# Tuning a nanobody against NlpE

The target is the copper resistance protein NlpE from Pasteurellaceae.

Target sequence: MKKIALVGFTAAILSACSLLPQKSVTGTYAGELPCADCEKIQAKLTLNADKTYQYDTVYFKDKKEYAYRDNGTYSWEPNKTNVIRLEKASGNLAFQVSDSHVEICDPNGNTVKSKHNYKLQKVR

Starting nanobody, numbered sequentially along the chain: QVQLVESGGGLVQAGGSLRLSCAASGSTYPINTMGWYRQAPGKQRELVATINFQVRTNYADSVKGRFTISRDNAKNTVYLQMNSLKPEDTAVYYCRHEVLDVDGKADYWGQGTQVTVSS

Here is the predicted structure of the unmutated complex.
């Protein structure tokens, strides 16, 4: 059997996820989000290596500002590449993580095509 | 196509509890606010409670401490737990789903579910 060893090698090579750099989710991400029932939201999401987060938002509505700070834990979405989900107490909000930003996802963890900005850019 | 499916209404004695649910099927817009409004006969529709995609809540003064709004973004579903119900809570309760769709803001309403509180 002239190719059995090569098939074994290719299977080991196919687990080369350990050879690729893991994207770091740790950091602070900031941006301006659209609002369904207000003018806009200024948002800052800090993701920590221990799988905790801090989420700071300022809502602009009727010429007033409303500031919030939330803390909790996040986890990797099962069966999705590079998607995190905030704990249930934060409504299970999902973000797709890349090297330069996080992007708010639909309920199933997929990004949404839109003219509106759903991204928070990495600032640190 | 977005459809709002309300459930959980009915008849209950004063002091009792009901839990309303509303699922926004067909909506994939993650930035949204869901809520409950109510209308008693001969009265204007009034806000009961709202909750946005980041779990920011707002309550009418008349229900604070008795009603709790919650949501599950993975299911596009909003819940209203109504405790210590009073006859003045009797109304048709409407689910509202305010979204930011591809072109701008859009607004959807359910058909309503009756809540009747007897003494």
């Amino acid at each position: 059997m002239k190719k059995i060893a090569l098939v074994g090698f290719t299977a080991a090579i196919l687990s080369a996820c350990s050879l690729l750099p893991q994207k770091s989710v740790t950091g602070t991400y900031a941006g301006e989000l659209p609002c369904a029932d207000c003018e806009k939201i200024q948002a800052k999401l800090t993701l920590n290596a221990d799988k905790t987060y801090q989420y700071d938002t300022v809502y602009f509505k009727d010429k007033k500002e409303y500031a919030y700070r939330d803390n909790g834990t996040y986890s990797w979405e099962p069966n999705k590449t590079n998607v995190i989900r905030l704990e249930k107490a934060s409504g299970n909000l999902a973000f797709q993580v890349s090297d330069s930003h996080v992007e708010i996802c639909d309920p199933n963890g997929n990004t949404v095509k839109s003219k509106h900005n759903y991204k928070l850019q990495k600032v640190r | 196509q977005v459809q709002l499916v309300e459930s959980g209404g009915g008849l209950v004695q004063a002091g009792g509890s009901l839990r309303l649910s509303c699922a926004a099927s067909g909506s994939t817009y993650p930035i949204n606010t869901m809520g409950w409004y109510r209308q008693a006969p001969g009265k204007q529709r009034e806000l009961v409670a709202t909750i946005n995609f980041q779990v920011r809540t707002n309550y009418a003064d008349s229900v604070k401490g008795r009603f709790t709004i919650s949501r599950d973004n993975a299911k596009n579903t909003v819940y209203l737990q109504m405790n210590s119900l009073k006859p003045e809570d009797t109304a048709v309760y409407y689910c509202r789903h305010e979204v930011l769709d591809v072109d701008g803001k859009a607004d959807y309403w359910g058909q309503g579910t009756q809540v009747t509180v007897s003494s």

All structures and outcomes here are computational predictions rather than measurements.

## CDR2 and the target's Tyr59 and Asp70

Trial 1 makes p.Thr33Ala + p.Asn52Leu in the binder. Thr33, in CDR1, hydrogen-bonds to and rests against target Asp37, while Asn52, in CDR2, does the same with target Tyr59. The pair is predicted to reduce affinity, so the starting design remains the running best.

Ala33 still meets target Asp37, but Leu52 only grazes the surface, and binder Gln54 loses its hydrogen bonds to target Tyr55 and Tyr59. Neither new side chain can hydrogen-bond, which probably leaves this polar patch poorly served.

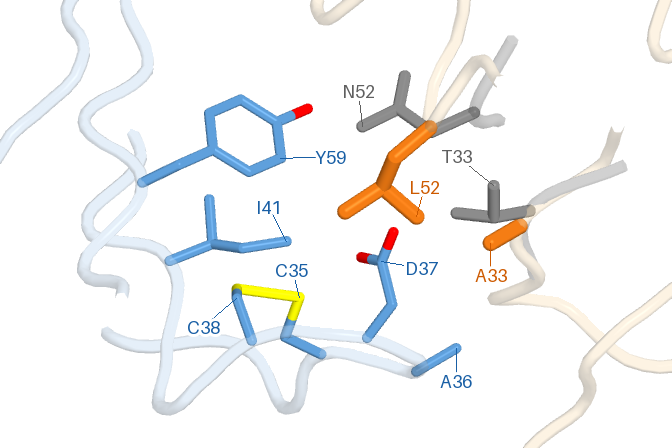
The p.Thr33Ala + p.Asn52Leu sites near target Asp37 and Tyr59, with old side chains in gray, new ones in orange and target residues in blue. These views use one predicted model apiece and draw its polar contacts as dashes; the text counts only contacts that most of the models share.

Trial 2 is p.Ile31Lys + p.Arg56Ile. Binder Ile31 lies against target Pro34 and Tyr118, while Arg56 leans on target Tyr59 and Tyr68 and forms a salt bridge with Asp70. If these substitutions go ahead, the running best is expected to remain the better binder by far.

The variant cannot be placed reliably on the target. A charge in a hydrophobic contact and a branched side chain beside an acid are both plausible costs.

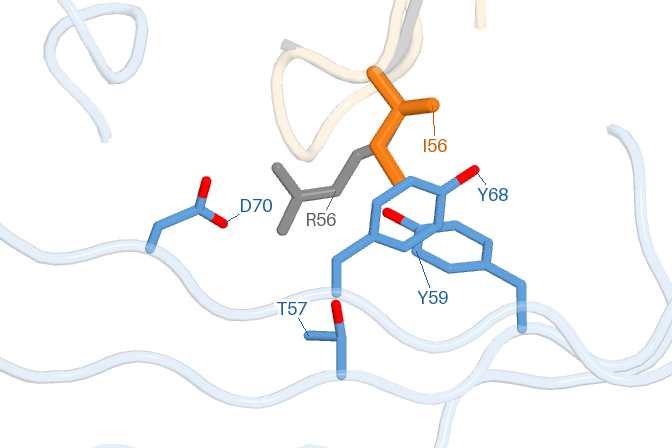
The p.Arg56Ile substitution, overlaid on the earlier pose, beside target Tyr59, Tyr68 and Asp70.

Trial 3, p.Arg56His + p.Val99Met, changes the same arginine along with CDR3's Val99, which just brushes target Ala36. The modelled interaction keeps about the strength of the running best, and the pair is not retained.

His56 holds on to target Tyr68 but gives up Tyr59 and the salt bridge, while Met99 stays peripheral. Binder Gln54 trades its hydrogen bond with target Tyr55 for one with Asp70, and binder Ile31 reaches target Ile104. The salt bridge seems dispensable here, perhaps because these contacts compensate.

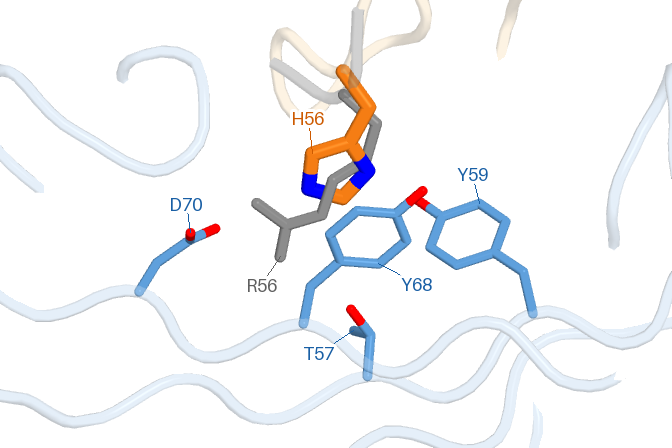
The p.Arg56His substitution near target Tyr59, Tyr68 and Asp70.

Trial 4 is p.Val55Met + p.Arg56Lys. Binder Val55 sits against target Ser90, next to the salt-bridging arginine. With both substitutions present, the binder's hold is predicted to tighten, and this becomes the running best.

Met55 rests on target Gly91, and Lys56 preserves the arginine's tyrosine contacts and salt bridge, although binder Asp101 loses a backbone hydrogen bond to target His116. The longer methionine may fit the target loop better, but the gain cannot be assigned to either change alone.

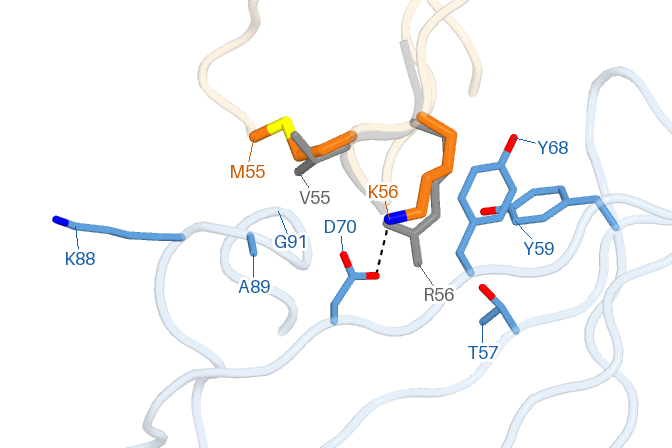
The p.Val55Met + p.Arg56Lys sites with target Tyr59, Tyr68, Asp70 and Gly91.

## CDR3 and the tip of CDR2

Trial 5 brings p.Asp101Thr + p.Val102Pro to CDR3. Asp101 skims target Ser114, and Val102 makes only glancing contact with target Lys113 and Lys115. After these substitutions, the binder shows a computed gain in affinity, and both are carried forward.

Pro102 settles against target Ser114, Thr101 lightly touches target Ser114 and His116, and binder Ile31 picks up target Cys35. Proline restricts the backbone, so one possibility is that the loop is held closer to its bound shape.

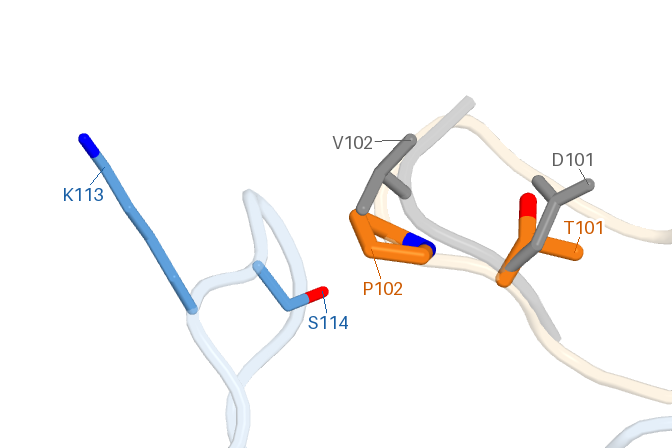
The p.Asp101Thr + p.Val102Pro sites beside target Lys113 and Ser114.

Trial 6 is p.Met55Arg + p.Glu98Gln. Binder Met55 contacts target Gly91, while Glu98 puts a negative charge near the target's negative Asp37. Predicted affinity is maintained, and the running best stands.

Arg55 keeps target Gly91 and adds a hydrogen bond to target Asn92, and Gln98 removes the like-charge pairing. Both look helpful, so the contacts do not explain the lack of a gain.

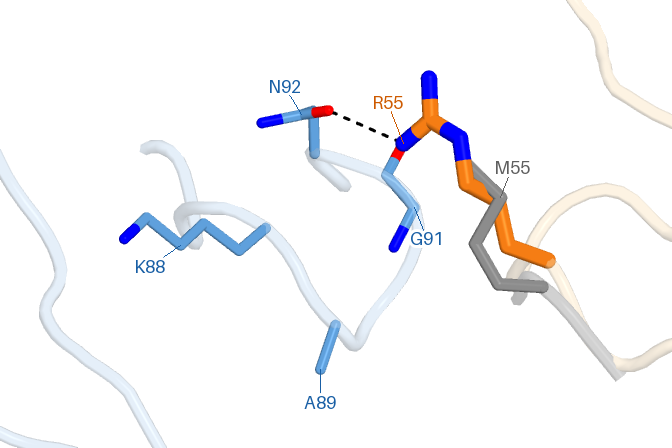
The p.Met55Arg substitution near target Gly91 and Asn92.

Trial 7 combines p.Phe53Leu + p.Pro102Lys. Binder Phe53 nestles against target Ile41 and Leu93, and Pro102 against target Ser114. The prediction for this pair is a sharp reduction in affinity.

Leu53 retains target Leu93 but not Ile41, and Lys102 merely brushes target Lys115 and His116. Neighboring contacts shift too: binder Pro30 leaves target Ile104, Lys56 leaves target Tyr59, and Gln54 swaps target Tyr55 for Asp70 as a hydrogen-bond partner. An underfilled hydrophobic patch and a more flexible CDR3 may both contribute.

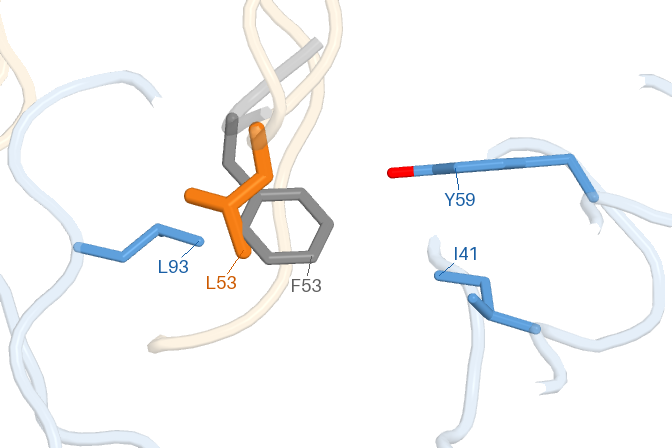
The p.Phe53Leu substitution with target Ile41, Tyr59 and Leu93.

Trial 8 is p.Gln54Tyr + p.Lys105Met. Binder Gln54 hydrogen-bonds to target Tyr55 and Tyr59 and lies against Tyr55 and Leu93. Binder Lys105 contacts target Ala36 and hydrogen-bonds to the backbone of Cys38. If this pair goes in, the running best is predicted to bind far better than the variant.

Tyr54 presses against target Ile41, Tyr55, Tyr59 and Leu93, Met105 keeps target Ala36, and binder Glu98 no longer sits close to target Asp37. Yet both substituted positions lose their hydrogen bonds, which suggests that broader packing cannot replace them.

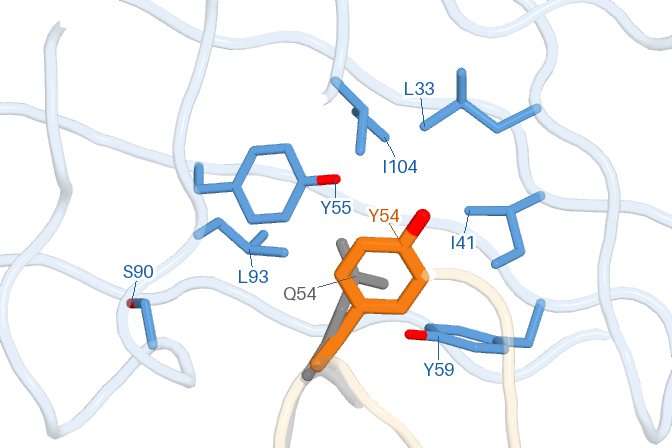
The p.Gln54Tyr substitution among target Ile41, Tyr55, Tyr59 and Leu93.

Trial 9 makes p.Thr28Ile + p.Leu100Val. Binder Thr28 grazes target Asp106 and Pro107, while Leu100 sits against target Pro34 and His116. The modelled interaction gains strength, and the variant becomes the running best.

Ile28 remains marginal, but Val100 adds target Cys35 and Ala36 to leucine's contacts. Hydrogen bonds involving the backbone appear between binder Pro102 and target Ser114, and between binder Lys105 and target Cys35. Meanwhile, binder Ile31 and Lys105 stop packing against target Cys35 and Ala36, respectively. The shorter valine may let CDR3 sit more snugly, though its effect is not isolated.

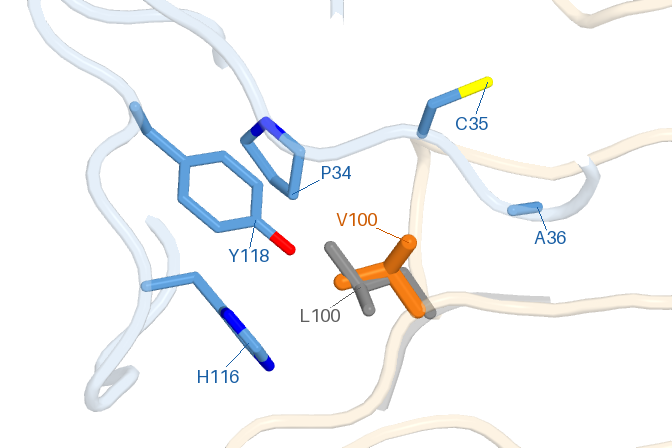
The p.Leu100Val substitution beside target Pro34, Cys35, Ala36 and His116.

Trial 10 is p.Met55Leu + p.Gly104Ser. Binder Met55 lies on target Gly91, and the backbone of binder Gly104 hydrogen-bonds to target His116. With these substitutions present, the binder's grip is expected to hold steady, and neither is adopted.

Both contacts survive, probably because leucine offers a similar nonpolar surface and serine can make the same backbone bond.

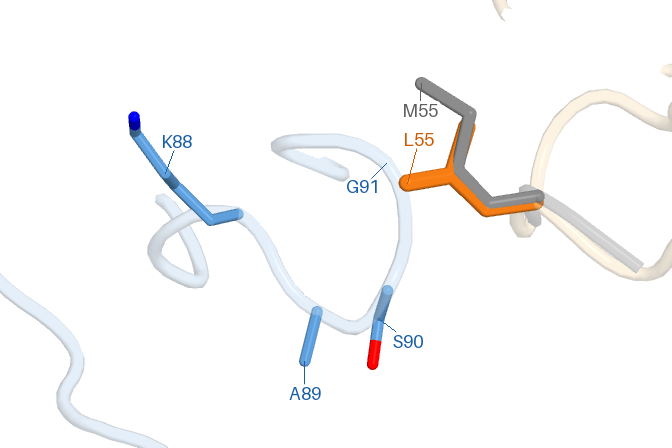
The p.Met55Leu substitution near target Ser90 and Gly91.

## CDR1 and the surrounding contacts

Trial 11 is p.Pro30Arg + p.Asn52Tyr. Binder Pro30 is tucked among target Ile104, Cys105, Asp106, Val112 and Tyr118, while Asn52 hydrogen-bonds to target Tyr59. After these substitutions, the binder shows a large predicted loss in affinity.

No dependable binding arrangement emerges. Both replacements are much bulkier, so crowding is a reasonable guess, as is the cost of a charge in a mostly nonpolar site.

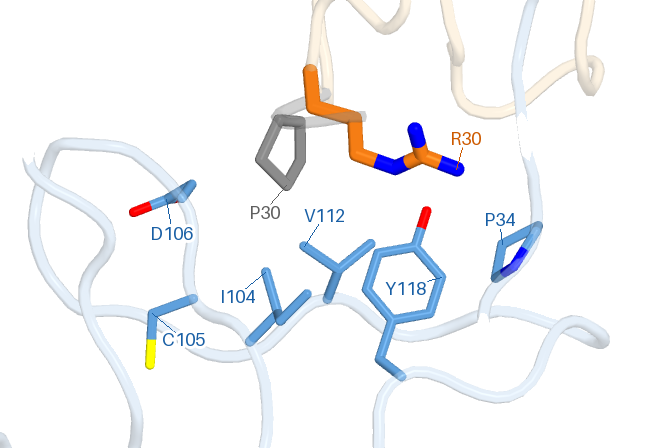
The p.Pro30Arg substitution, superimposed on the earlier pose, with target Ile104, Val112 and Tyr118.

Trial 12, p.Pro30Asp + p.Phe53Arg, replaces that same proline and the ring that covers target Ile41 and Leu93. The variant's computed affinity falls steeply.

Its position on the target is too uncertain to read contacts from. Each substitution puts a charge where nonpolar surfaces met, which would likely be costly to bury.

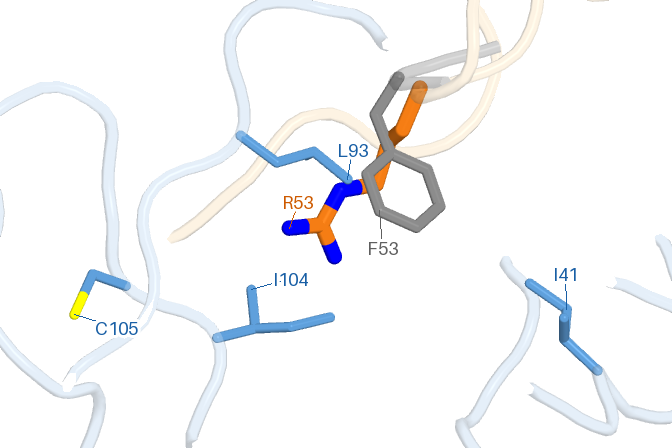
The p.Phe53Arg substitution, overlaid on the earlier pose, near target Ile41 and Leu93.

Trial 13 is p.Met55Gln + p.Thr101Leu. Binder Met55 touches target Gly91, and Thr101 now makes a backbone hydrogen bond to target His116. The pair is predicted to be affinity-neutral and is not kept.

Gln55 contacts target Ala89 and Gly91, Leu101 preserves the backbone bond, and binder Asp103 gains a salt bridge with target Lys115. These additions may be too exposed to water to add much.

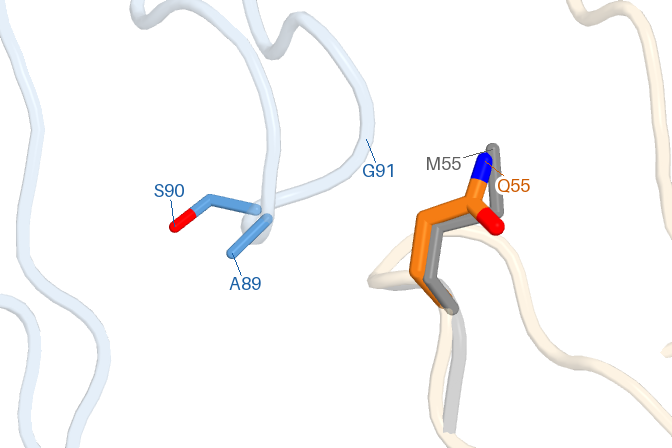
The p.Met55Gln substitution beside target Ala89, Ser90 and Gly91.

Trial 14 makes p.Asn32Ser + p.Glu98Gln. Binder Asn32 only skims target Ala36, and Glu98 still lies near target Asp37. If both changes go ahead, the variant is expected to match the running best, which stays in place.

Ser32 and Gln98 touch the target only lightly. Binder Ile28 gains target Pro107, while Pro30 and Pro102 lose packing with target Ile104 and Ser114, respectively. As in trial 6, removing the like charge brings no net benefit, suggesting that the repulsion is mild.

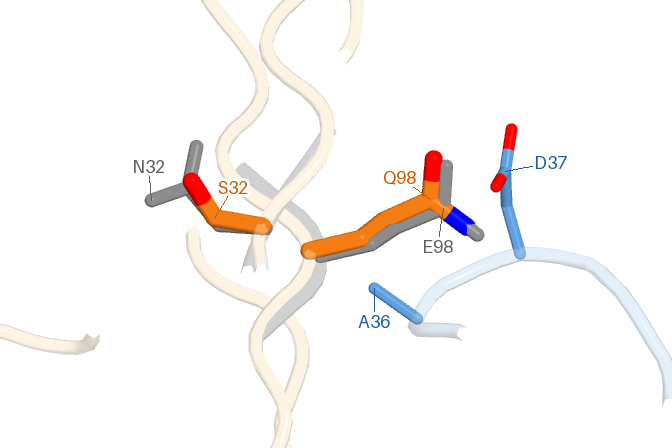
The p.Asn32Ser + p.Glu98Gln sites near target Ala36 and Asp37.

Trial 15 is p.Ile28Leu + p.Pro30Gly. Binder Ile28 brushes target Asp106, and Pro30 occupies the patch around target Ile104, Val112 and Tyr118. The modelled interaction loses strength against the running best.

Leu28 finds no consistent partner, Gly30 makes only faint contact with target Cys105, Asp106 and Pro107, and the binder's framework Asn73 loses its hydrogen bond to the backbone of target Gly91. Glycine probably leaves the proline's space unfilled, though position 28 may share the blame.

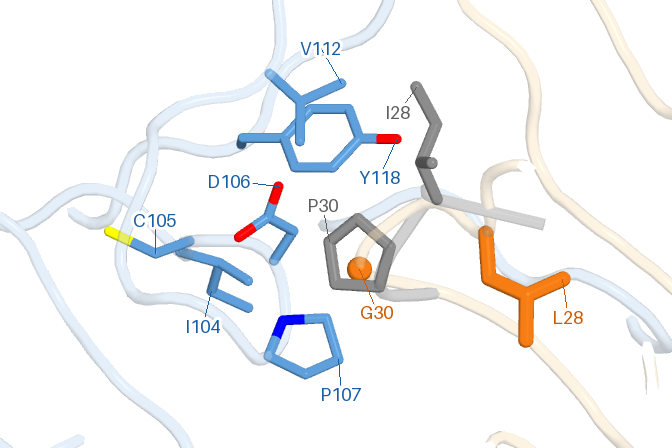
The p.Ile28Leu + p.Pro30Gly sites with target Ile104, Asp106, Val112 and Tyr118.

## The whole interface

The best design overall carries p.Thr28Ile + p.Val55Met + p.Arg56Lys + p.Leu100Val + p.Asp101Thr + p.Val102Pro and is predicted to bind far better than the start.

Final sequence: QVQLVESGGGLVQAGGSLRLSCAASGSIYPINTMGWYRQAPGKQRELVATINFQMKTNYADSVKGRFTISRDNAKNTVYLQMNSLKPEDTAVYYCRHEVVTPDGKADYWGQGTQVTVSS

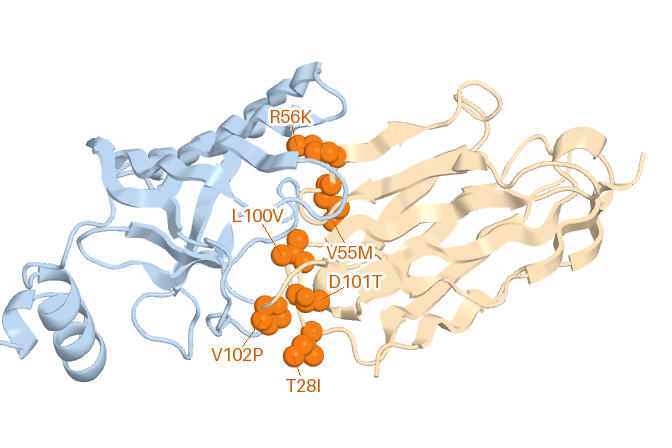
The final complex, with the target in pale blue, the binder in pale orange and side chains that differ from the start as orange spheres.

The predictions favor a binder that keeps its nonpolar anchors: Pro30 against target Ile104, Val112 and Tyr118, Ile31 against target Pro34, and an aromatic Phe53 over target Ile41 and Leu93. Around these, they favor hydrogen-bonding side chains, with Thr33 facing target Asp37, Asn52 and Gln54 facing the target's tyrosines, and Lys105 reaching the target backbone.

The predicted gains come with Met55 beside a Lys56 that pairs with target Asp70, and with a compact Val100, Thr101 and Pro102 along the target's Pro34 and His116 loops. Binder positions 55, 98 and 101 tolerate some variety, and extra polar contacts at the edges bring no evident benefit.

Because the substitutions come in pairs, individual roles remain inferences. Even so, the predictions argue against putting charges on the nonpolar anchors, shrinking binder positions 30 or 53, or trading the central hydrogen bonds for bulk.